# Tuning a minibinder against phosphotransacetylase, swap by swap

The target was phosphotransacetylase from Actinomycetota.

Target sequence: MTIAATCPRCLGPLRPPDLWSSQYRCDEHGEVSPYRTAVSSREQSLHALATSSTVPVWLPEPMPVHWYVSGVGWAGDDRTGPRATALALAGPSPLGGPAEMILVAEEPGVGLGARLAGIAGPDPEALPGVPEAKVEAAGHPTAMWPLVVPPDRAAFVGEARGVWLWLVLWPADAALILLEHLVLRDVRDAPEIGERSFFGAVSEHLTVGPPAVR

Starting minibinder: MAKRELLYEIDDPIFIRFLRRLKRILKRKYGVDPDGKLSREQVRRVLRRLFGDDMSEKVQFILDFLTS

Modelled complex:
Amino acid sequence: MTIAATCPRCLGPLRPPDLWSSQYRCDEHGEVSPYRTAVSSREQSLHALATSSTVPVWLPEPMPVHWYVSGVGWAGDDRTGPRATALALAGPSPLGGPAEMILVAEEPGVGLGARLAGIAGPDPEALPGVPEAKVEAAGHPTAMWPLVVPPDRAAFVGEARGVWLWLVLWPADAALILLEHLVLRDVRDAPEIGERSFFGAVSEHLTVGPPAVR
Amino acid sequence: MAKRELLYEIDDPIFIRFLRRLKRILKRKYGVDPDGKLSREQVRRVLRRLFGDDMSEKVQFILDFLTS
């Protein structure tokens, strides 16, 4: 049950490789890694994604209380495997009401994290200022820099295992969950946690693109 | 022993900056009492959702900081 690949930067349609180009192409963004999503582990298990991925597949373990996996995304082609992975989570906000979180591991240049954060991409611009949060990634305290993003979300970026680590939360005040010790395990290190079943509601953030230009 | 360390120490500059960000978020969401400070009862309710009945020194520091 796979959806046709789209641009990680805008979700637009892609021109597939041909005799003159080995890369997928987006009319707006040129050569891109094709992006796909799944909302159930039957469509794409975390274990299988991790086995082929060149970047981490970040999963909170332990999962925050009452939070669950609501979907997964990745960008990459069959030759290289995923160059970016995204894990979508949903649960209660510390302030009440529903909240969502997306964890992204990605090589520079992919642009998936920037799209989810709502900023120009493909990579974070120079980060003026100082880190304002931490997570634990693969056993290491990891400093996270806040980004200036649209007001409906909060976004942080850091570096873990040599690639970008993005953390995006909706609504913005769900960022309070980071008062808890958020522990991220890389499914590549621990195949057994990648056997986690999930069958979530569609996470709109994984599959809804930027508004069209008026 | 590294796994047993708290992610934040009370005097960690990153933690203090995070608490300042959260104070601004909470003031915007809940408003302030006449003295310009967050309601202690309101913040206690939020922290209980996160930490349950834990009233450790760290949780008390967070409560005091956010309501200062």

Every structure and outcome below reflects how a prediction model saw the interface, and none was measured in a lab.

## Trial 1: Leu19His

Swapping Leu19 for histidine in the binder's first helix gave a large predicted loss. Leucine had only grazed target Leu179, whereas histidine settled against it, and binder Arg21 lost touch with target Pro146. A polar ring may have been costly beside a hydrophobic side chain, even though new contacts appeared elsewhere. The starting design remained the parent sequence.

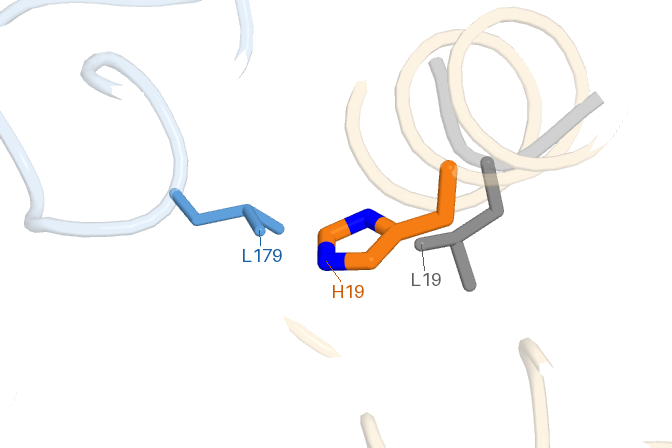
Leu19His beside target Leu179, with the old side chain in gray, the new one in orange and the target in blue. Only one of the repeated predictions is pictured each time, with dashes for its possible hydrogen bonds; the description keeps to bonds found in a majority of the models.

## Trial 2: Leu7His

Leu7His, in the binder's opening loop, was predicted to be neutral and was not kept. Leucine had rested against target Lys134, Val135, Pro141 and His181. Histidine retained only His181 but formed a hydrogen bond with it, so either that bond compensated or the lost packing had mattered little.

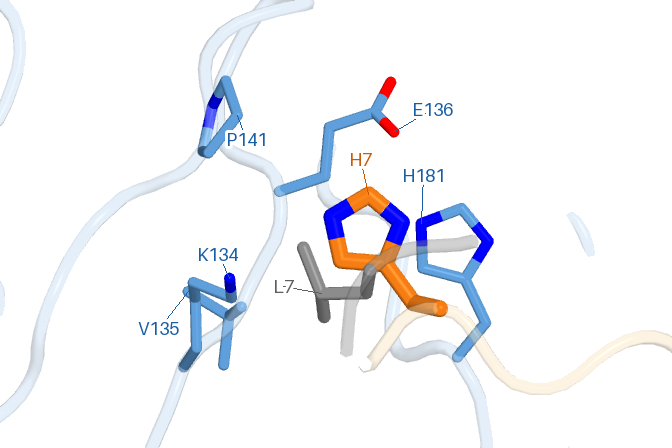
Leu7His with target Lys134, Val135, Pro141 and His181.

## Trial 3: Glu5Arg and Ile25Lys

With Glu5Arg in the loop and Ile25Lys in the first helix, predicted affinity fell, and both were dropped. Binder position 5 only brushed target His181 either way. Ile25 had leaned on target Asp173, but lysine made no salt bridge there and scarcely reached target Ala172. Binder Leu26 and Tyr30 also lost hydrophobic contacts. That suggested trouble at position 25, though neither swap was tested alone.

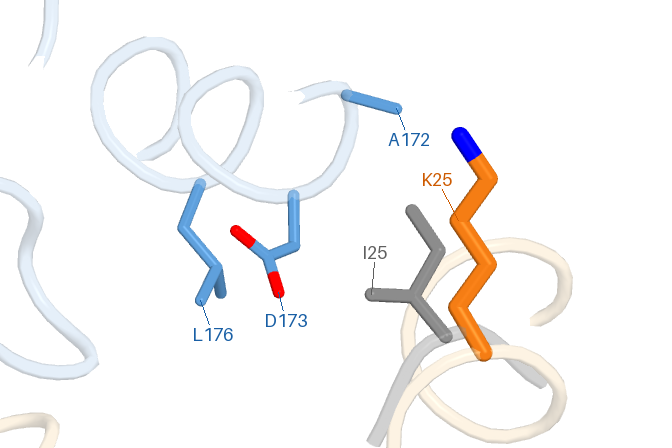
Ile25Lys with target Ala172, Asp173 and Leu176.

## Trial 4: Glu5Asp and Arg21Lys

Two charge-preserving swaps, Glu5Asp and Arg21Lys, were expected to make a weaker binder, so the parent sequence stood. Position 5 again hardly met the target. In the first helix, lysine preserved arginine's salt bridge to target Glu132 but lost its contact with target Pro146. Arginine's broad, flat tip may have supplied packing that charge alone could not replace.

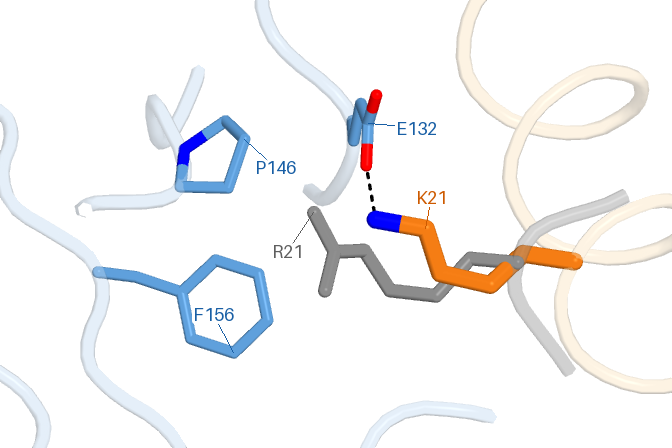
Arg21Lys with target Glu132, Pro146 and Phe156.

## Trial 5: Leu7Gln and Leu26Tyr

Leu7Gln with Leu26Tyr was predicted to be strongly deleterious, and the pair was discarded. Gln7 gave up target Val135 and Pro141 but gained hydrogen bonds to the target backbone at Lys134 and Leu179. In the first helix, Tyr26 touched target Leu95 and Leu176, just as leucine had. The contacts did not explain so large a loss.

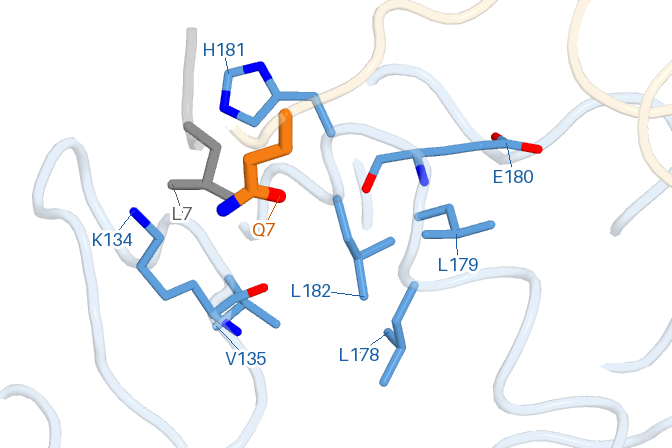
Leu7Gln with target Lys134, Val135, Leu179 and His181.

## Trial 6: Leu7Gly and Leu50Gln

Pairing Leu7Gly with Leu50Gln brought a predicted gain, and the variant became the parent sequence. Gly7 traded side-chain packing for a backbone-to-backbone hydrogen bond with target Leu179. In the second helix, Leu50 had lain against target Pro94, Leu179 and Glu180. Glutamine let go of Leu179 but added hydrogen bonds to Glu180 and the backbone of target Leu176. Binder Arg4 also picked up target Val65 and Glu180.

An amide plausibly suited this partly polar spot better than leucine, and glycine may have let the loop resettle. Their contributions could not be separated.

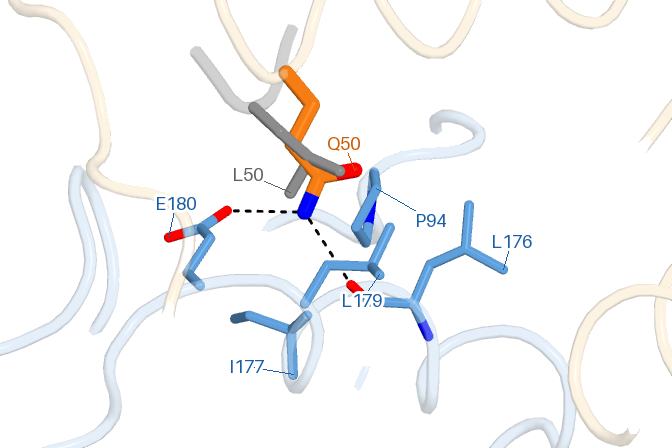
Leu50Gln with target Pro94, Leu176, Leu179 and Glu180.

## Trial 7: Leu6Ile and Lys29His

When Leu6Ile and Lys29His were introduced together, predicted affinity rose, and both were carried forward. In the loop, Leu6 had pressed on target Leu179, while isoleucine only skimmed it and target His181. In the first helix, His29 stayed against target Leu95 and replaced lysine's salt bridge to target Asp173 with a hydrogen bond. Binder Arg49 gained a hydrogen bond to the target backbone as Arg4 lost one. These trades offered no clear reason for the gain.

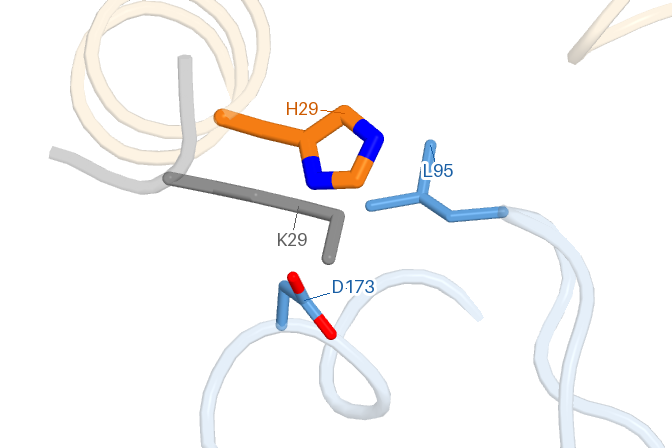
Lys29His with target Leu95 and Asp173.

## Trial 8: Asp12Glu and Phe51Asp

Asp12Glu plus Phe51Asp was expected to hurt badly, and neither was kept. The model could not place this variant reliably, leaving its contacts unknown. In the parent sequence, loop residue Asp12 had formed a salt bridge with target Lys134, and Phe51 in the second helix had covered target Leu179 and Glu180. Putting a carboxylate beside a leucine and another acid seemed the likelier problem, although lengthening residue 12 could have contributed.

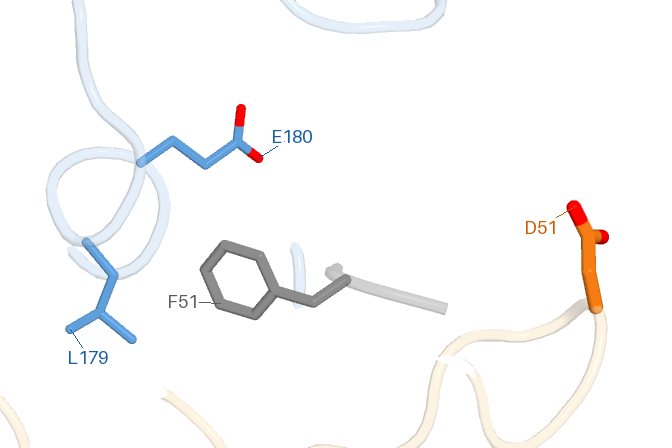
Phe51Asp laid onto the parent sequence's pose, with target Leu179 and Glu180.

## Trial 9: Ile25Val

Ile25Val left predicted affinity about level, so isoleucine stayed. The shorter valine still met target Asp173 but no longer reached target Leu176. A branched hydrophobic side chain apparently sufficed here, even with one carbon fewer.

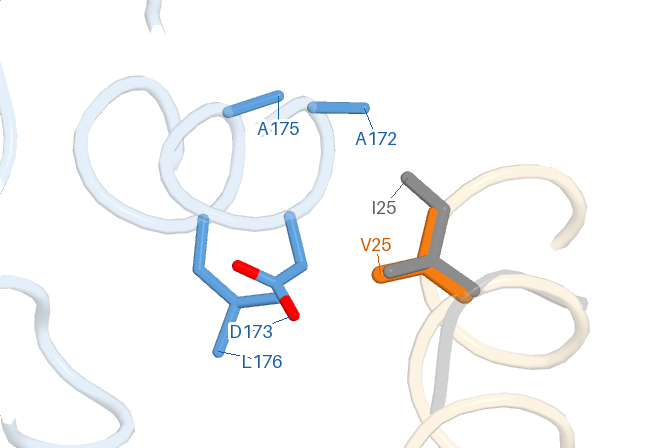
Ile25Val with target Ala172, Asp173, Ala175 and Leu176.

## Trial 10: Val46Leu

In the second helix, Val46Leu was expected neither to help nor to hurt, and it was not adopted. Both side chains sat against target Leu95, so the added bulk found no new partner. Binder Arg49 and Gln50 lost hydrogen bonds to the target backbone without an evident net cost.

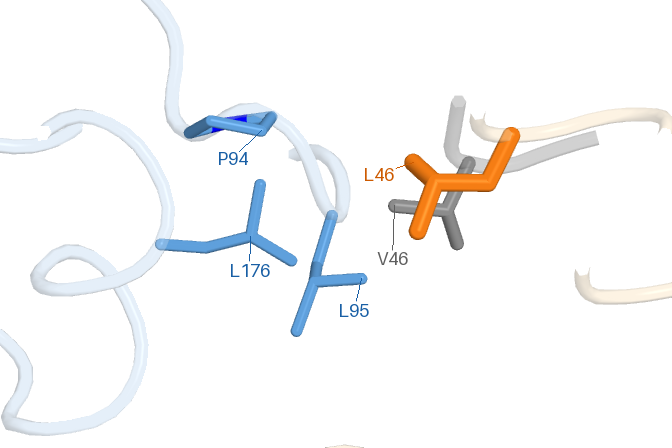
Val46Leu with target Pro94, Leu95 and Leu176.

## Trial 11: Arg21Ile

On its own, Arg21Ile produced a steep predicted loss, with no dependable binding arrangement. Arginine had paired with target Glu132 while lying against target Pro146 and Phe156. Short, uncharged isoleucine could not form that salt bridge and probably lacked the reach for the same packing. The parent sequence kept Arg21.

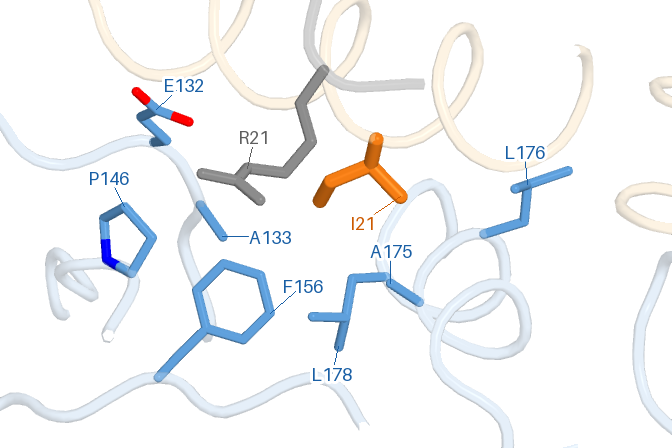
Arg21Ile laid onto the parent sequence's pose, with target Glu132, Pro146 and Phe156.

## Trial 12: Ile14Gln and Ile62Trp

The variant carrying Ile14Gln and Ile62Trp was expected to be a far weaker binder and was set aside. Its placement was too uncertain to read contacts from. Ile14, in the first helix, had nestled along target Pro131 through Lys134, while Ile62, in the third, had met target Leu179. Glutamine may have spoiled the first patch, or tryptophan may have crowded the second.

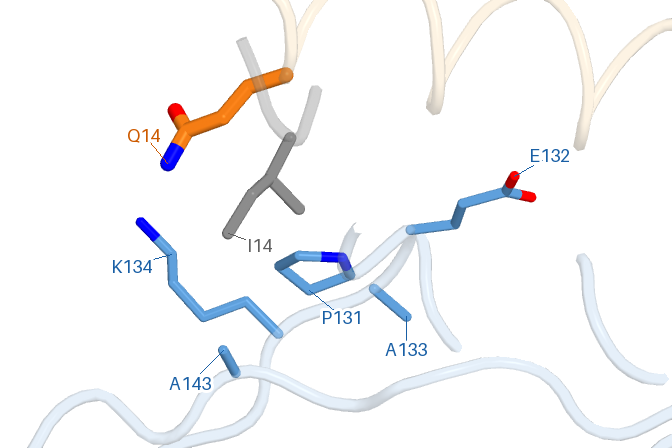
Ile14Gln laid onto the parent sequence's pose, with target Pro131, Glu132, Ala133 and Lys134.

## Trial 13: Phe18Leu

Phe18Leu, in the first helix, was predicted to be beneficial and entered the parent sequence. Phenylalanine had spanned target Glu132, Ala133, Leu178 and Leu179, whereas leucine touched only the two leucines. Meanwhile, binder Leu22 gained target Ala175, and binder Arg49 gained target Gly96. The smaller side chain may have let its neighbors seat better while preserving the hydrophobic match.

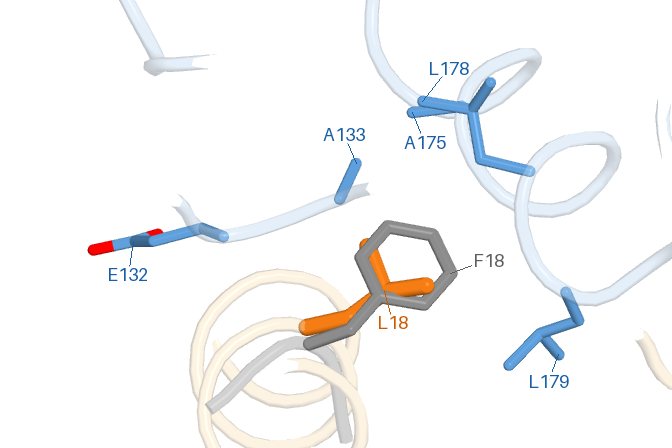
Phe18Leu with target Glu132, Ala133, Ala175, Leu178 and Leu179.

## Trial 14: Arg4Ala and Arg21Asn

Arg4Ala with Arg21Asn lowered predicted affinity, so both arginines stayed. In the loop, Ala4 kept target Glu180 but lost the packing and backbone hydrogen bond at target Val65. Asn21 offered target Glu132 a hydrogen bond in place of the salt bridge and missed target Pro146 and Phe156. Binder Leu26 and His29 also came away from target Leu95. Lost reach or charge at either swapped position could have been responsible.

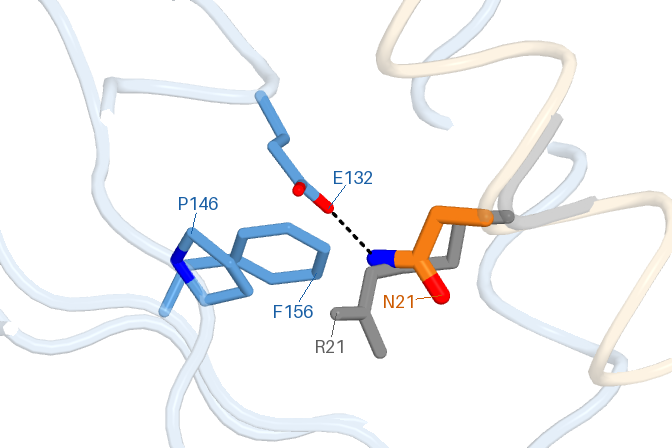
Arg21Asn with target Glu132, Pro146 and Phe156.

## Trial 15: Glu5Leu and Leu18Met

Together, Glu5Leu and Leu18Met were predicted to be deleterious, leaving the parent sequence unchanged. Binder position 5 held its backbone hydrogen bond to target His181 with either side chain. Met18 reached target Glu132 and Ala133, as phenylalanine had, but left target Leu179, and binder Leu22 lost target Ala175. This fitted a preference for compact leucine at position 18, although Glu5Leu could have shared the blame.

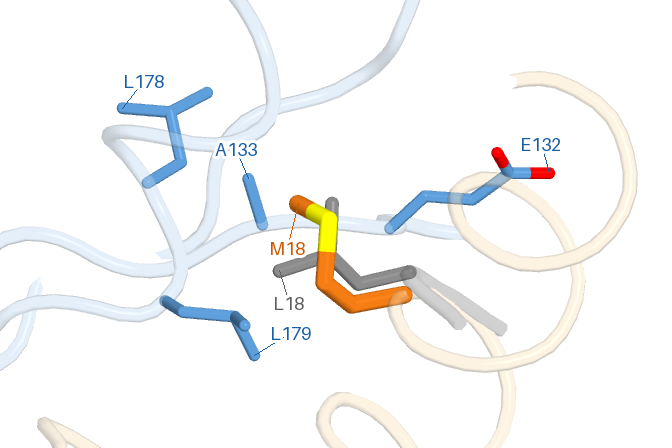
Leu18Met with target Glu132, Ala133, Leu178 and Leu179.

## What this target wants from a binder

The best design came from trial 13 and carried Leu6Ile, Leu7Gly, Phe18Leu, Lys29His and Leu50Gln. It was expected to be a much stronger binder than the start, and its interface was predicted with confidence.

Final sequence: MAKREIGYEIDDPIFIRLLRRLKRILKRHYGVDPDGKLSREQVRRVLRRQFGDDMSEKVQFILDFLTS

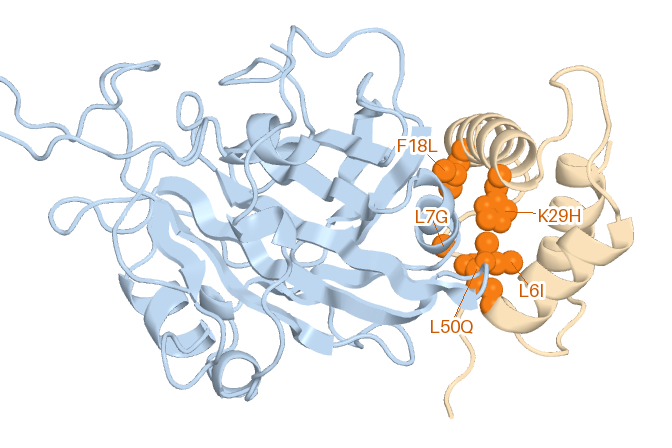
The final complex, with the target in pale blue, the binder in pale orange and side chains that differ from the start as orange spheres.

The predictions favored a hydrophobic center over target Leu95, Leu176, Leu178 and Leu179, supplied by binder Leu18, Leu22, Leu26, Val46, Phe51 and Ile62, with Ile14 on the neighboring target strand. Fit seemed to matter more than size: leucine outperformed phenylalanine at position 18, and small aliphatic changes at 25 and 46 were neutral.

Around that center, they favored polar partners. The clearest was binder Arg21, which combined a salt bridge to target Glu132 with packing on target Pro146 and Phe156. Binder Asp12 paired with target Lys134, while Arg4, Tyr8 and Arg17 hydrogen-bonded to the target backbone. Binder Gly7, His29 and Gln50 also made hydrogen bonds, though each arrived in a double swap.

The predictions argued most directly against histidine at binder position 19 and isoleucine at 21. On the weaker evidence of paired swaps, they also discouraged other replacements for Arg21, polar or charged side chains at 14, 25 and 51, and bulky aromatics at 26 and 62.